# Reshaping a nanobody against a ribonuclease P protein

We began with a nanobody whose CDR3 lay along a strand of the ribonuclease P protein component from Chloroflexota, pairing backbone to backbone and resting side chains against the neighboring helix. CDR1 and CDR2 met nearby loops. All structures and outcomes here were computed, so they are plausible predictions that no experiment has verified.

Target sequence: MQKRFRLTRTDDFKRVRQTGKSFAHPLVVLVIQAHDSKEHLKIGITAGKTVGIAVHRNRAKRLLREAMRMLIPNIASGYDLILVARQKLVTASLTDTRSALINLFQRANLLTKLDD

Starting nanobody: DVQLVESGGGLVQAGGSLRLSCAASGFTFGDHYMYWGRQAPGKGREWVSGINNDGSTTAYASSVKGRFTISRDNAKNTLYLQMNNLKPEDTALYYCVKRTIIEDPSRFYFEVRFYWGQGTQVTVSS

Co-folded model of the target and the binder:
């Protein structure tokens, strides 16, 4: 069984963060980078250092993962994406997290548009 | 496992119509975005049309907009492409395409993969 390459590798995160376009929300930052293949979509979730101890970082990442499960069917392919949890996300509800992501994806023009 | 079986292709004269079908199995059809793609002889694969989970939102390549209509019947696990006013440049192998969301349960990431069927040939004569 061949291992699949994942966006979670350090080199891939560094590349996207350094060269990608950023959209900020008080709860989370979205970084996007276009990919040559229109079939490509990889989405990584991480927590910034200011989020705090490992328990808080994992809580924030789990909130983002759960909210993303609801949204990813509607997210355009052709990109590498990184979601970076911010400190305030640790105490956010799932509803607030979902709203923050919708705001970011709308501003990034990554929610599915079916008129080109 | 996952199977996408296209049908309804054939030979048709320019200006004619065809309706393609794709029978899907091995997954919950109504949870997935579906697409039609095509490959003309000697050319790369290209996107033709897409449709979201419940069919409320559709998209088309500019070369087919206004002539082709994508639809789905989630009760029958079937994707459709109605092709009207066919042109010789529409000649291609047409594929049903499934967009699949893959999550690694041990990590915090998602990946999307596209699965292509075997295709059905559409040939438009002048």
């Amino acid at each position: 069984m061949q291992k699949r390459f994942r966006l979670t590798r350090t080199d891939d995160f560094k590349r996207v963060r350094q060269t990608g376009k950023s959209f900020a929300h008080p709860l989370v930052v979205l970084v996007i980078q276009a990919h040559d293949s229109k079939e490509h979509l990889k989405i990584g979730i991480t927590a910034g250092k200011t989020v705090g101890i490992a328990v808080h970082r994992n809580r924030a990442k789990r909130l983002l993962r759960e909210a993303m499960r609801m949204l990813i069917p509607n997210i355009a392919s052709g990109y590498d994406l990184i979601l970076v949890a911010r400190q305030k996300l640790v105490t956010a509800s799932l509803t607030d997290t979902r709203s923050a992501l919708i705001n970011l994806f709308q501003r990034a023009n990554l929610l599915t548009k079916l008129d080109d | 496992d996952v199977q996408l079986v296209e049908s309804g292709g054939g030979l048709v004269q320019a200006g004619g119509s065809l309706r393609l079908s794709c029978a899907a199995s091995g997954f919950t059809f109504g949870d997935h975005y579906m697409y039609w793609g095509r490959q003309a002889p000697g050319k790369g694969r290209e996107w033709v049309s897409g449709i979201n989970n419940d069919g409320s939102t559709t998209a088309y390549a500019s070369s087919v907009k206004g002539r082709f209509t994508i639809s789905r019947d989630n009760a029958k696990n079937t994707l459709y492409l109605q092709m009207n006013n066919l042109k010789p440049e529409d000649t291609a192998l047409y594929y049903c395409v499934k967009r699949t969301i893959i999550e690694d349960p041990s990590r915090f990431y998602f990946e999307v993969r596209f699965y292509w069927g075997q295709g059905t040939q559409v040939t438009v004569s002048s």

Numbering runs sequentially along each chain, without an antibody scheme. Every substitution was in the binder, and each trial was compared with the best design so far, the working design.

## p.Arg107Tyr

We first replaced CDR3's Arg107, which only grazed target Arg65. Predicted binding remained comparable. The tyrosine lay against target Arg6 and hydrogen-bonded to it, but without a clear benefit it was set aside.

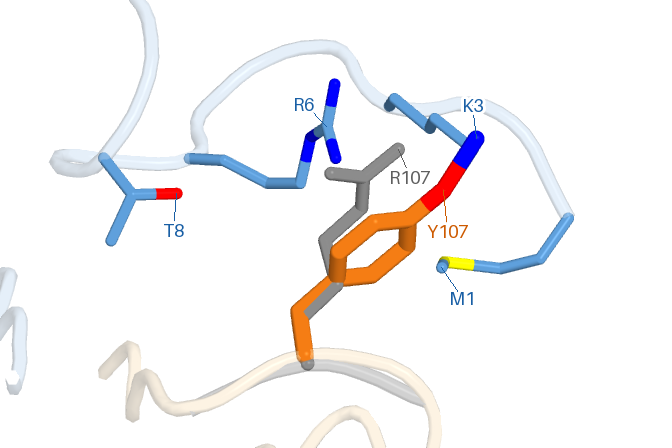
Here is p.Arg107Tyr near target Arg6 and Thr8, with the old side chain gray, the new one orange and target residues blue. Dashes in these pictures mark polar contacts in a single prediction; the text follows the consensus of the predictions, so the two can differ.

## p.Phe108Gln

Next door, Phe108 paired its backbone with target Ile45, while its ring rested on that residue and the helix's Lys61, Arg62 and Arg65. Binding after the substitution was predicted to be weaker. Glutamine kept only the backbone bond, and binder Glu103 lost target Arg65. The ring probably suited the greasy stems of those basic side chains, and we kept it.

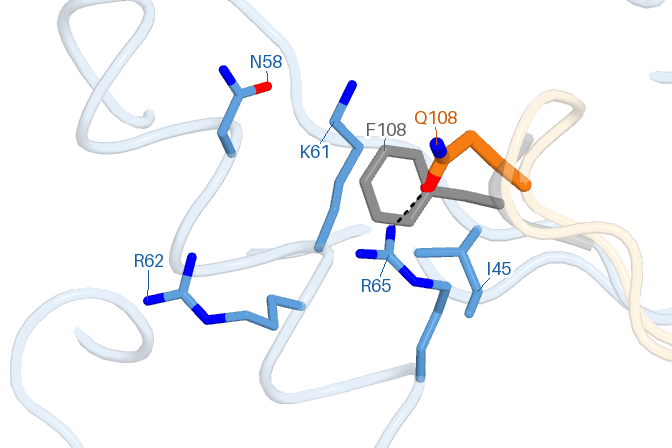
The p.Phe108Gln substitution beside target Ile45, Lys61, Arg62 and Arg65.

## p.Tyr33Lys

In CDR1, Tyr33 leaned on target Pro73 and hydrogen-bonded to Asn74. With lysine there, the binder was expected to bind more readily. Lys33 hydrogen-bonded to the backbones of target Pro73 and Lys113 and touched Leu114. Its flexible, positive arm plausibly suited the carbonyls of both loops, and it joined the working design.

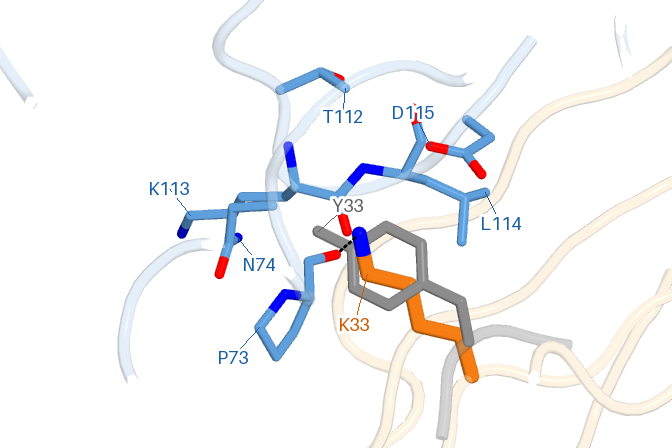
The p.Tyr33Lys substitution among target Pro73, Asn74, Lys113 and Leu114.

## p.Tyr35Ile + p.Phe108Asp

CDR1's Tyr35 now covered target Leu114 and Asp115, hydrogen-bonding to the latter, while Phe108 sat between strand and helix. Changing both made predicted binding deteriorate sharply. Ile35 found no lasting contact. Asp108 formed salt bridges with target Lys61 and Arg65, but no longer lay against Arg62 or Arg65. Either missing ring could have been responsible, and both substitutions were dropped.

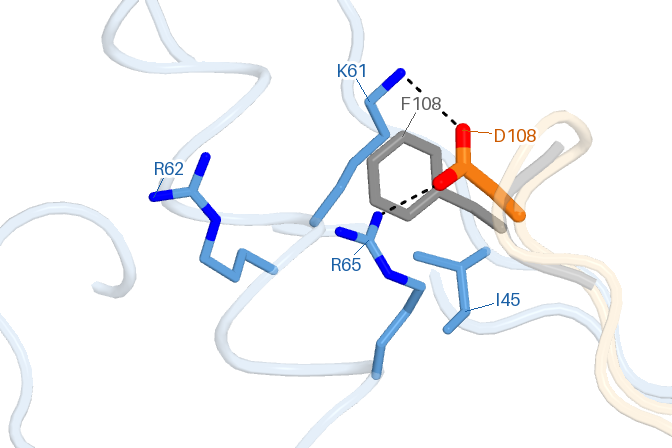
The p.Phe108Asp substitution facing target Ile45, Lys61, Arg62 and Arg65.

## p.Phe110Leu

CDR3's Phe110 paired with target Ile43 and nestled among Ile43, Arg65, Met68, Arg69 and Ile72. With leucine, modelled binding was far weaker, and no reliable pose emerged. Leucine is hydrophobic too, but perhaps lacked the size and flat face this pocket needed. Phenylalanine stayed.

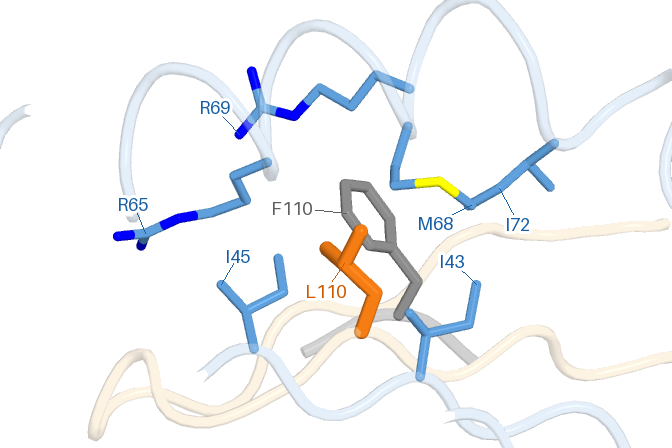
The p.Phe110Leu substitution with target Ile43, Arg65, Met68, Arg69 and Ile72.

## p.Phe114Leu

Further along CDR3, Phe114 rested on target Glu39 and Ser77. The leucine variant was predicted to bind much less readily and was discarded. Those local contacts survived; elsewhere some appeared, while binder Lys33 lost its bond to target Pro73. The contacts did not explain so large a drop.

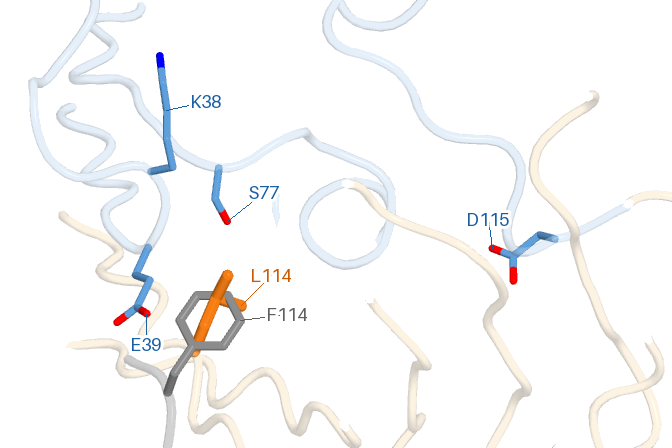
The p.Phe114Leu substitution near target Glu39 and Ser77.

## p.Ala59Asn

In CDR2, Ala59 only brushed target Leu114. With asparagine, predicted binding improved. Asn59 settled against that leucine and hydrogen-bonded to the backbone of target Asp115. The longer, polar side chain apparently closed a gap, outweighing the loss of binder Glu103's salt bridge to target Arg65. We carried it forward alongside Lys33.

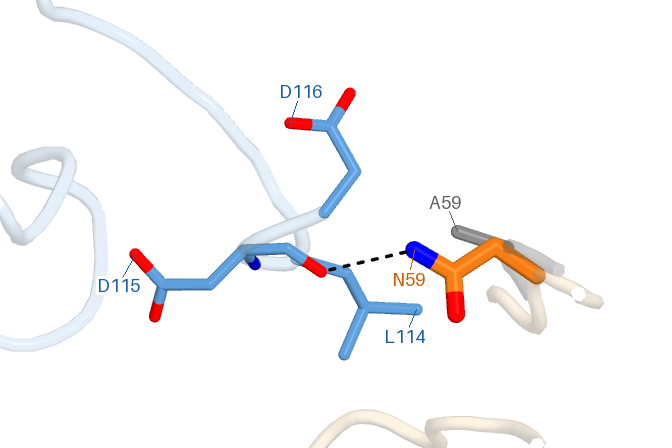
The p.Ala59Asn substitution beside target Leu114, Asp115 and Asp116.

## p.Glu111Phe

CDR3's Glu111 lay against target Lys42. Computed binding after this substitution was far weaker. Phenylalanine still touched the lysine, but binder Tyr35 lost part of its hold on target Leu114 and Asp115. Removing an acid beside a positive residue may have mattered, although no salt bridge had been seen there. Glutamate remained.

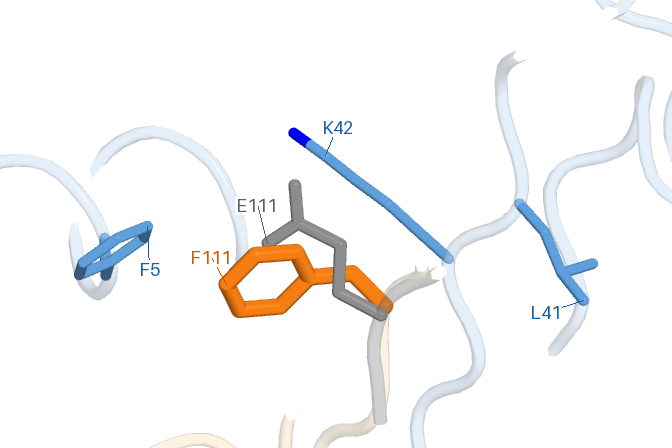
The p.Glu111Phe substitution near target Phe5, Leu41 and Lys42.

## p.Asn52Val + p.Glu103Gln

CDR2's Asn52 skimmed target Lys113 and Leu114, and CDR3's Glu103 formed a salt bridge with target Arg69. With both replaced, the binder was expected to bind far less readily, and its placement was uncertain. Neutralizing the acid was a plausible cause, but this trial could not separate the substitutions. Neither was kept.

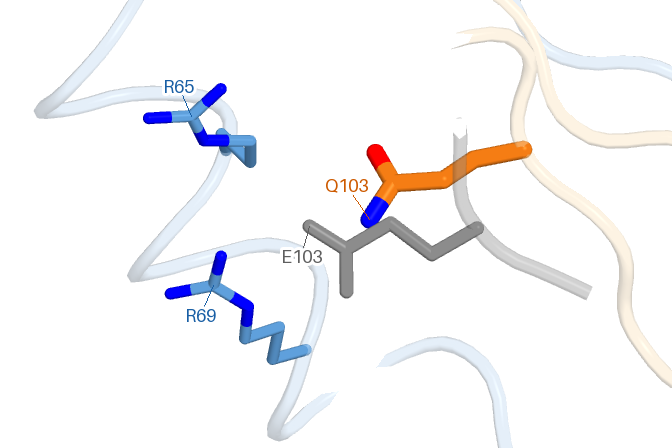
The p.Glu103Gln variant laid onto the earlier design's pose, near target Arg65 and Arg69.

## p.Phe108Glu + p.Glu111Asp

Here we changed Phe108, resting on target Ile45 and the basic helix, together with Glu111, beside target Lys42. Predicted binding deteriorated greatly, and we dropped the pair. Glu108 formed a salt bridge with target Lys61, and Asp111 with target Arg6, but the ring's packing vanished. Added charge pairs apparently could not compensate, though the shorter acid at 111 may also have hurt.

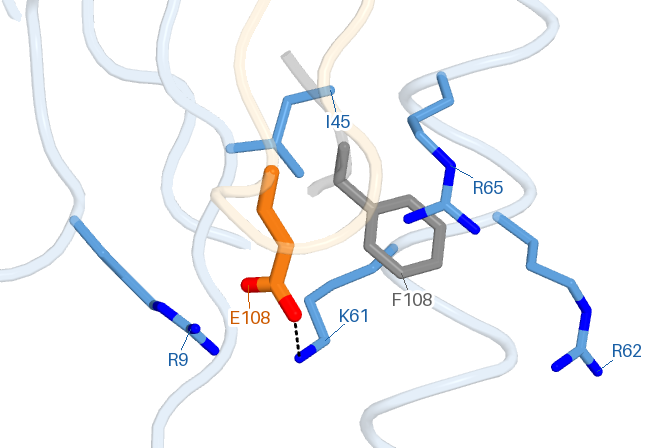
The p.Phe108Glu substitution facing target Ile45, Lys61, Arg62 and Arg65.

## p.Arg107Tyr

In the current working design, Arg107 sat near another positive charge, target Arg9. Modelled binding with tyrosine was about the same. The ring lay on target Arg6, and binder Glu103 regained contact with target Arg65, yet these changes were not enough to displace the working design.

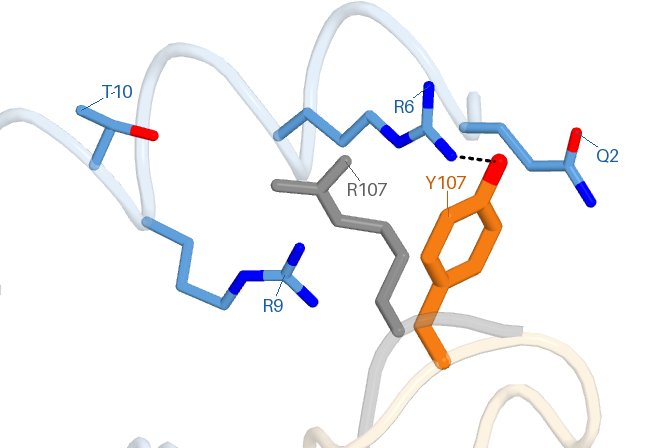
The p.Arg107Tyr substitution near target Arg6, Arg9 and Thr10.

## p.Asn52Val + p.Arg107Tyr

This trial combined substitutions at Asn52, at the fringe of target Lys113 and Leu114, and Arg107, near target Arg9. The binder was now predicted to bind more readily. Val52 packed against both loop residues, Tyr107 met target Arg6, and binder Lys33 traded contact with target Leu114 for a hydrogen bond to Asn74.

Since tyrosine alone had changed little, valine's nonpolar contact probably made the difference, possibly with tyrosine's help. That also pointed toward Gln103 as the earlier problem. Val52 and Tyr107 both entered the working design.

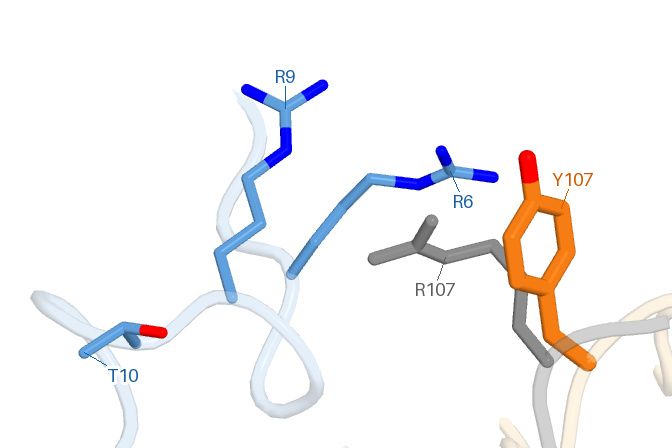
The p.Arg107Tyr substitution beside target Arg6, Arg9 and Thr10.

## p.Phe110Trp + p.Phe114Gln

Phe110 occupied the pocket between strand and helix, and Phe114 covered target Glu39 and Ser77. After both changed, computed binding deteriorated severely. Trp110 reached target Ile45 but left Arg69, Gln114 added hydrogen bonds to target Glu39 and Ser77, and binder Lys33 lost its hydrogen bonds to the target. Either substitution might have shifted the binder, so both phenylalanines stayed.

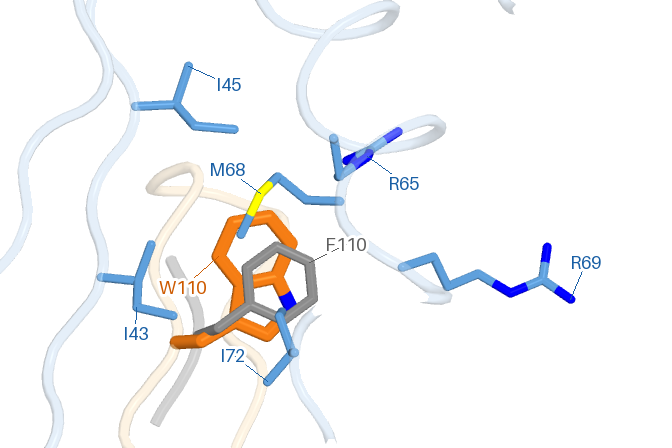
The p.Phe110Trp substitution among target Ile43, Ile45, Met68, Arg69 and Ile72.

## p.Tyr35Arg + p.Val112Phe

Tyr35 held target Leu114 and Asp115, while CDR3's Val112 paired with and leaned on target Leu41. Binding after these substitutions was predicted to be much weaker. Arg35 formed a salt bridge with target Asp115 but abandoned Leu114. Phe112 spread onto target Ile72 and Ser77, and binder Arg99 lost its hydrogen bonds to target Ile72, Ile75 and Ser77. Crowding was a possible cause, though neither substitution was isolated. Both were discarded.

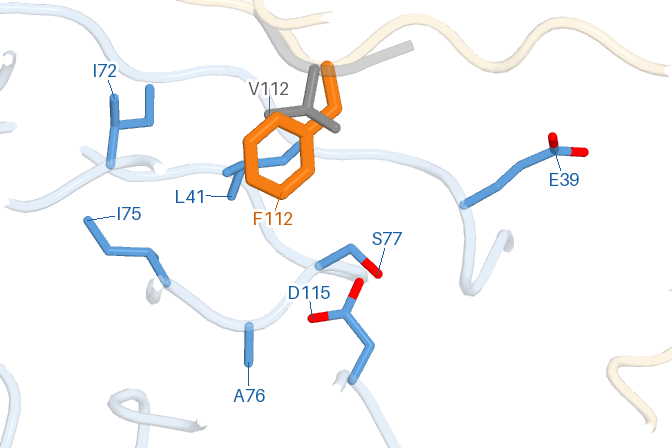
The p.Val112Phe substitution near target Leu41, Ile72, Ile75 and Ser77.

## p.Glu103Asp + p.Glu111Asn

Glu103 now formed salt bridges with target Arg65 and Arg69, and Glu111 still touched target Lys42. With both shortened, the binder was expected to bind far less readily and had no dependable pose. Lost reach at 103, lost charge at 111, or both might explain it. We retained the glutamates.

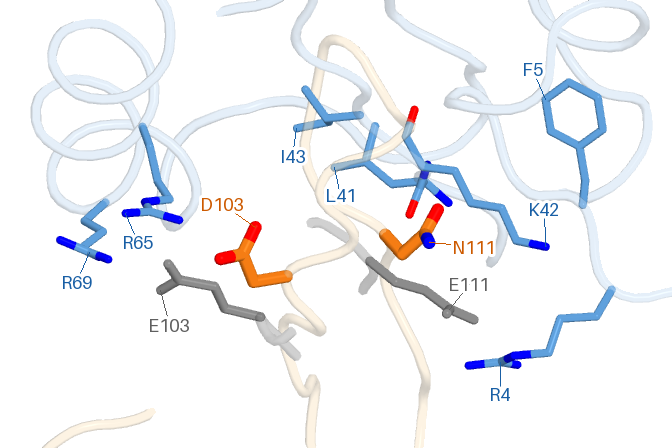
The p.Glu103Asp + p.Glu111Asn variant laid onto the earlier design's pose, near target Lys42, Arg65 and Arg69.

## p.Phe110Leu + p.Phe114Leu

We then changed Phe110, in its pocket by target Met68, along with Phe114, over target Glu39 and Ser77. Predicted binding deteriorated sharply, with no convincing placement. This matched the results for each leucine alone, and the working design stood.

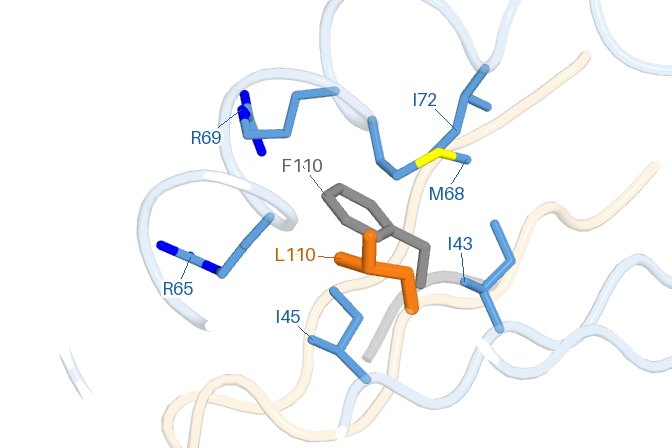
The p.Phe110Leu substitution with target Ile43, Met68, Arg69 and Ile72.

## p.Glu103Trp + p.Val112Thr

Glu103 bridged target Arg65 and Arg69, and Val112 lay on target Leu41. Modelled binding after replacing them was far weaker, and the pose was unresolved. Tryptophan removed a complementary charge, while threonine brought a hydroxyl to a nonpolar contact. Either could have been costly, and we kept neither.

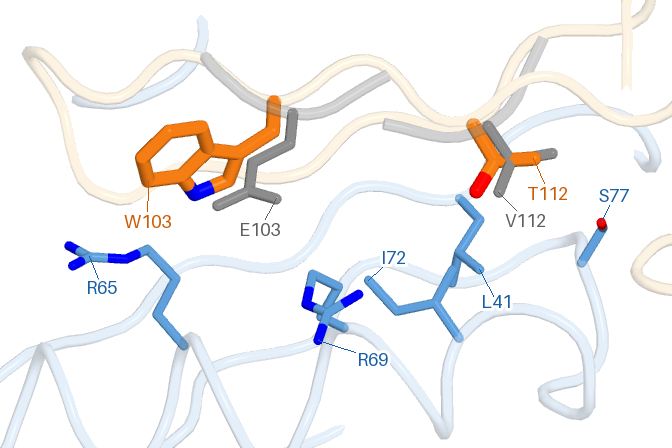
The p.Glu103Trp + p.Val112Thr substitutions near target Leu41, Arg65 and Arg69.

## p.Phe110Val

Phe110 spanned target Ile43, Arg65, Met68, Arg69 and Ile72. With valine, the binder was predicted to bind much less readily. Val110 preserved the backbone pairing but touched only the isoleucines, and binder Phe108 slipped off target Ile45. The pocket was probably underfilled, so phenylalanine remained.

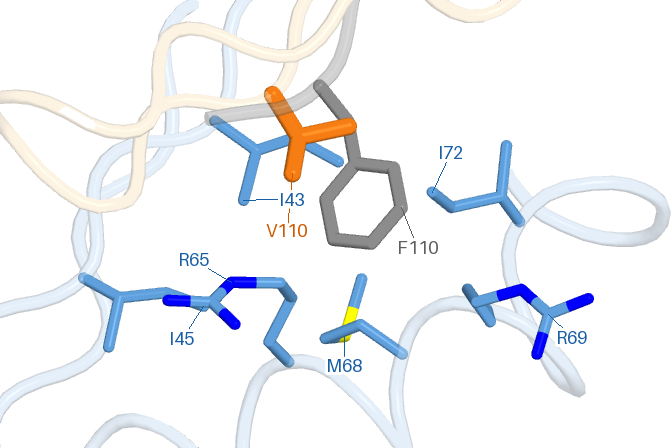
The p.Phe110Val substitution among target Ile43, Arg65, Met68, Arg69 and Ile72.

## What this target wants

The best design carried p.Tyr33Lys + p.Asn52Val + p.Ala59Asn + p.Arg107Tyr. Its predicted binding was far better than the starting design's, with a confidently modelled interface.

Final nanobody: DVQLVESGGGLVQAGGSLRLSCAASGFTFGDHKMYWGRQAPGKGREWVSGIVNDGSTTNYASSVKGRFTISRDNAKNTLYLQMNNLKPEDTALYYCVKRTIIEDPSYFYFEVRFYWGQGTQVTVSS

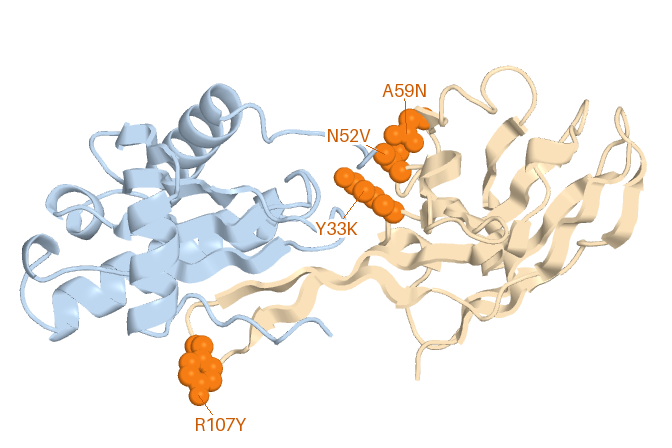
The whole final complex, with the target pale blue, the binder pale orange and side chains differing from the start as orange spheres.

The predictions favored a CDR3 whose positions 108, 110 and 112 paired with target Ile45, Ile43 and Leu41, with phenylalanines at 108 and 110 against the helix and another at 114 over target Glu39 and Ser77. They favored glutamate at 103 for target Arg65 and Arg69, and at 111 beside target Lys42. Binder Tyr35 and Val112 also seemed worth keeping, although these, like Glu103, were only changed in combination.

The predicted gains came mainly around the target's Pro73 loop and C-terminal tail, from lysine at 33 and asparagine at 59 for backbone hydrogen bonds, and probably valine at 52 for packing. Position 107 accepted arginine or tyrosine. The predictions argued against shrinking the CDR3 phenylalanines, removing the acids at 103 and 111, or trading aromatic packing for salt bridges, even on this basic surface.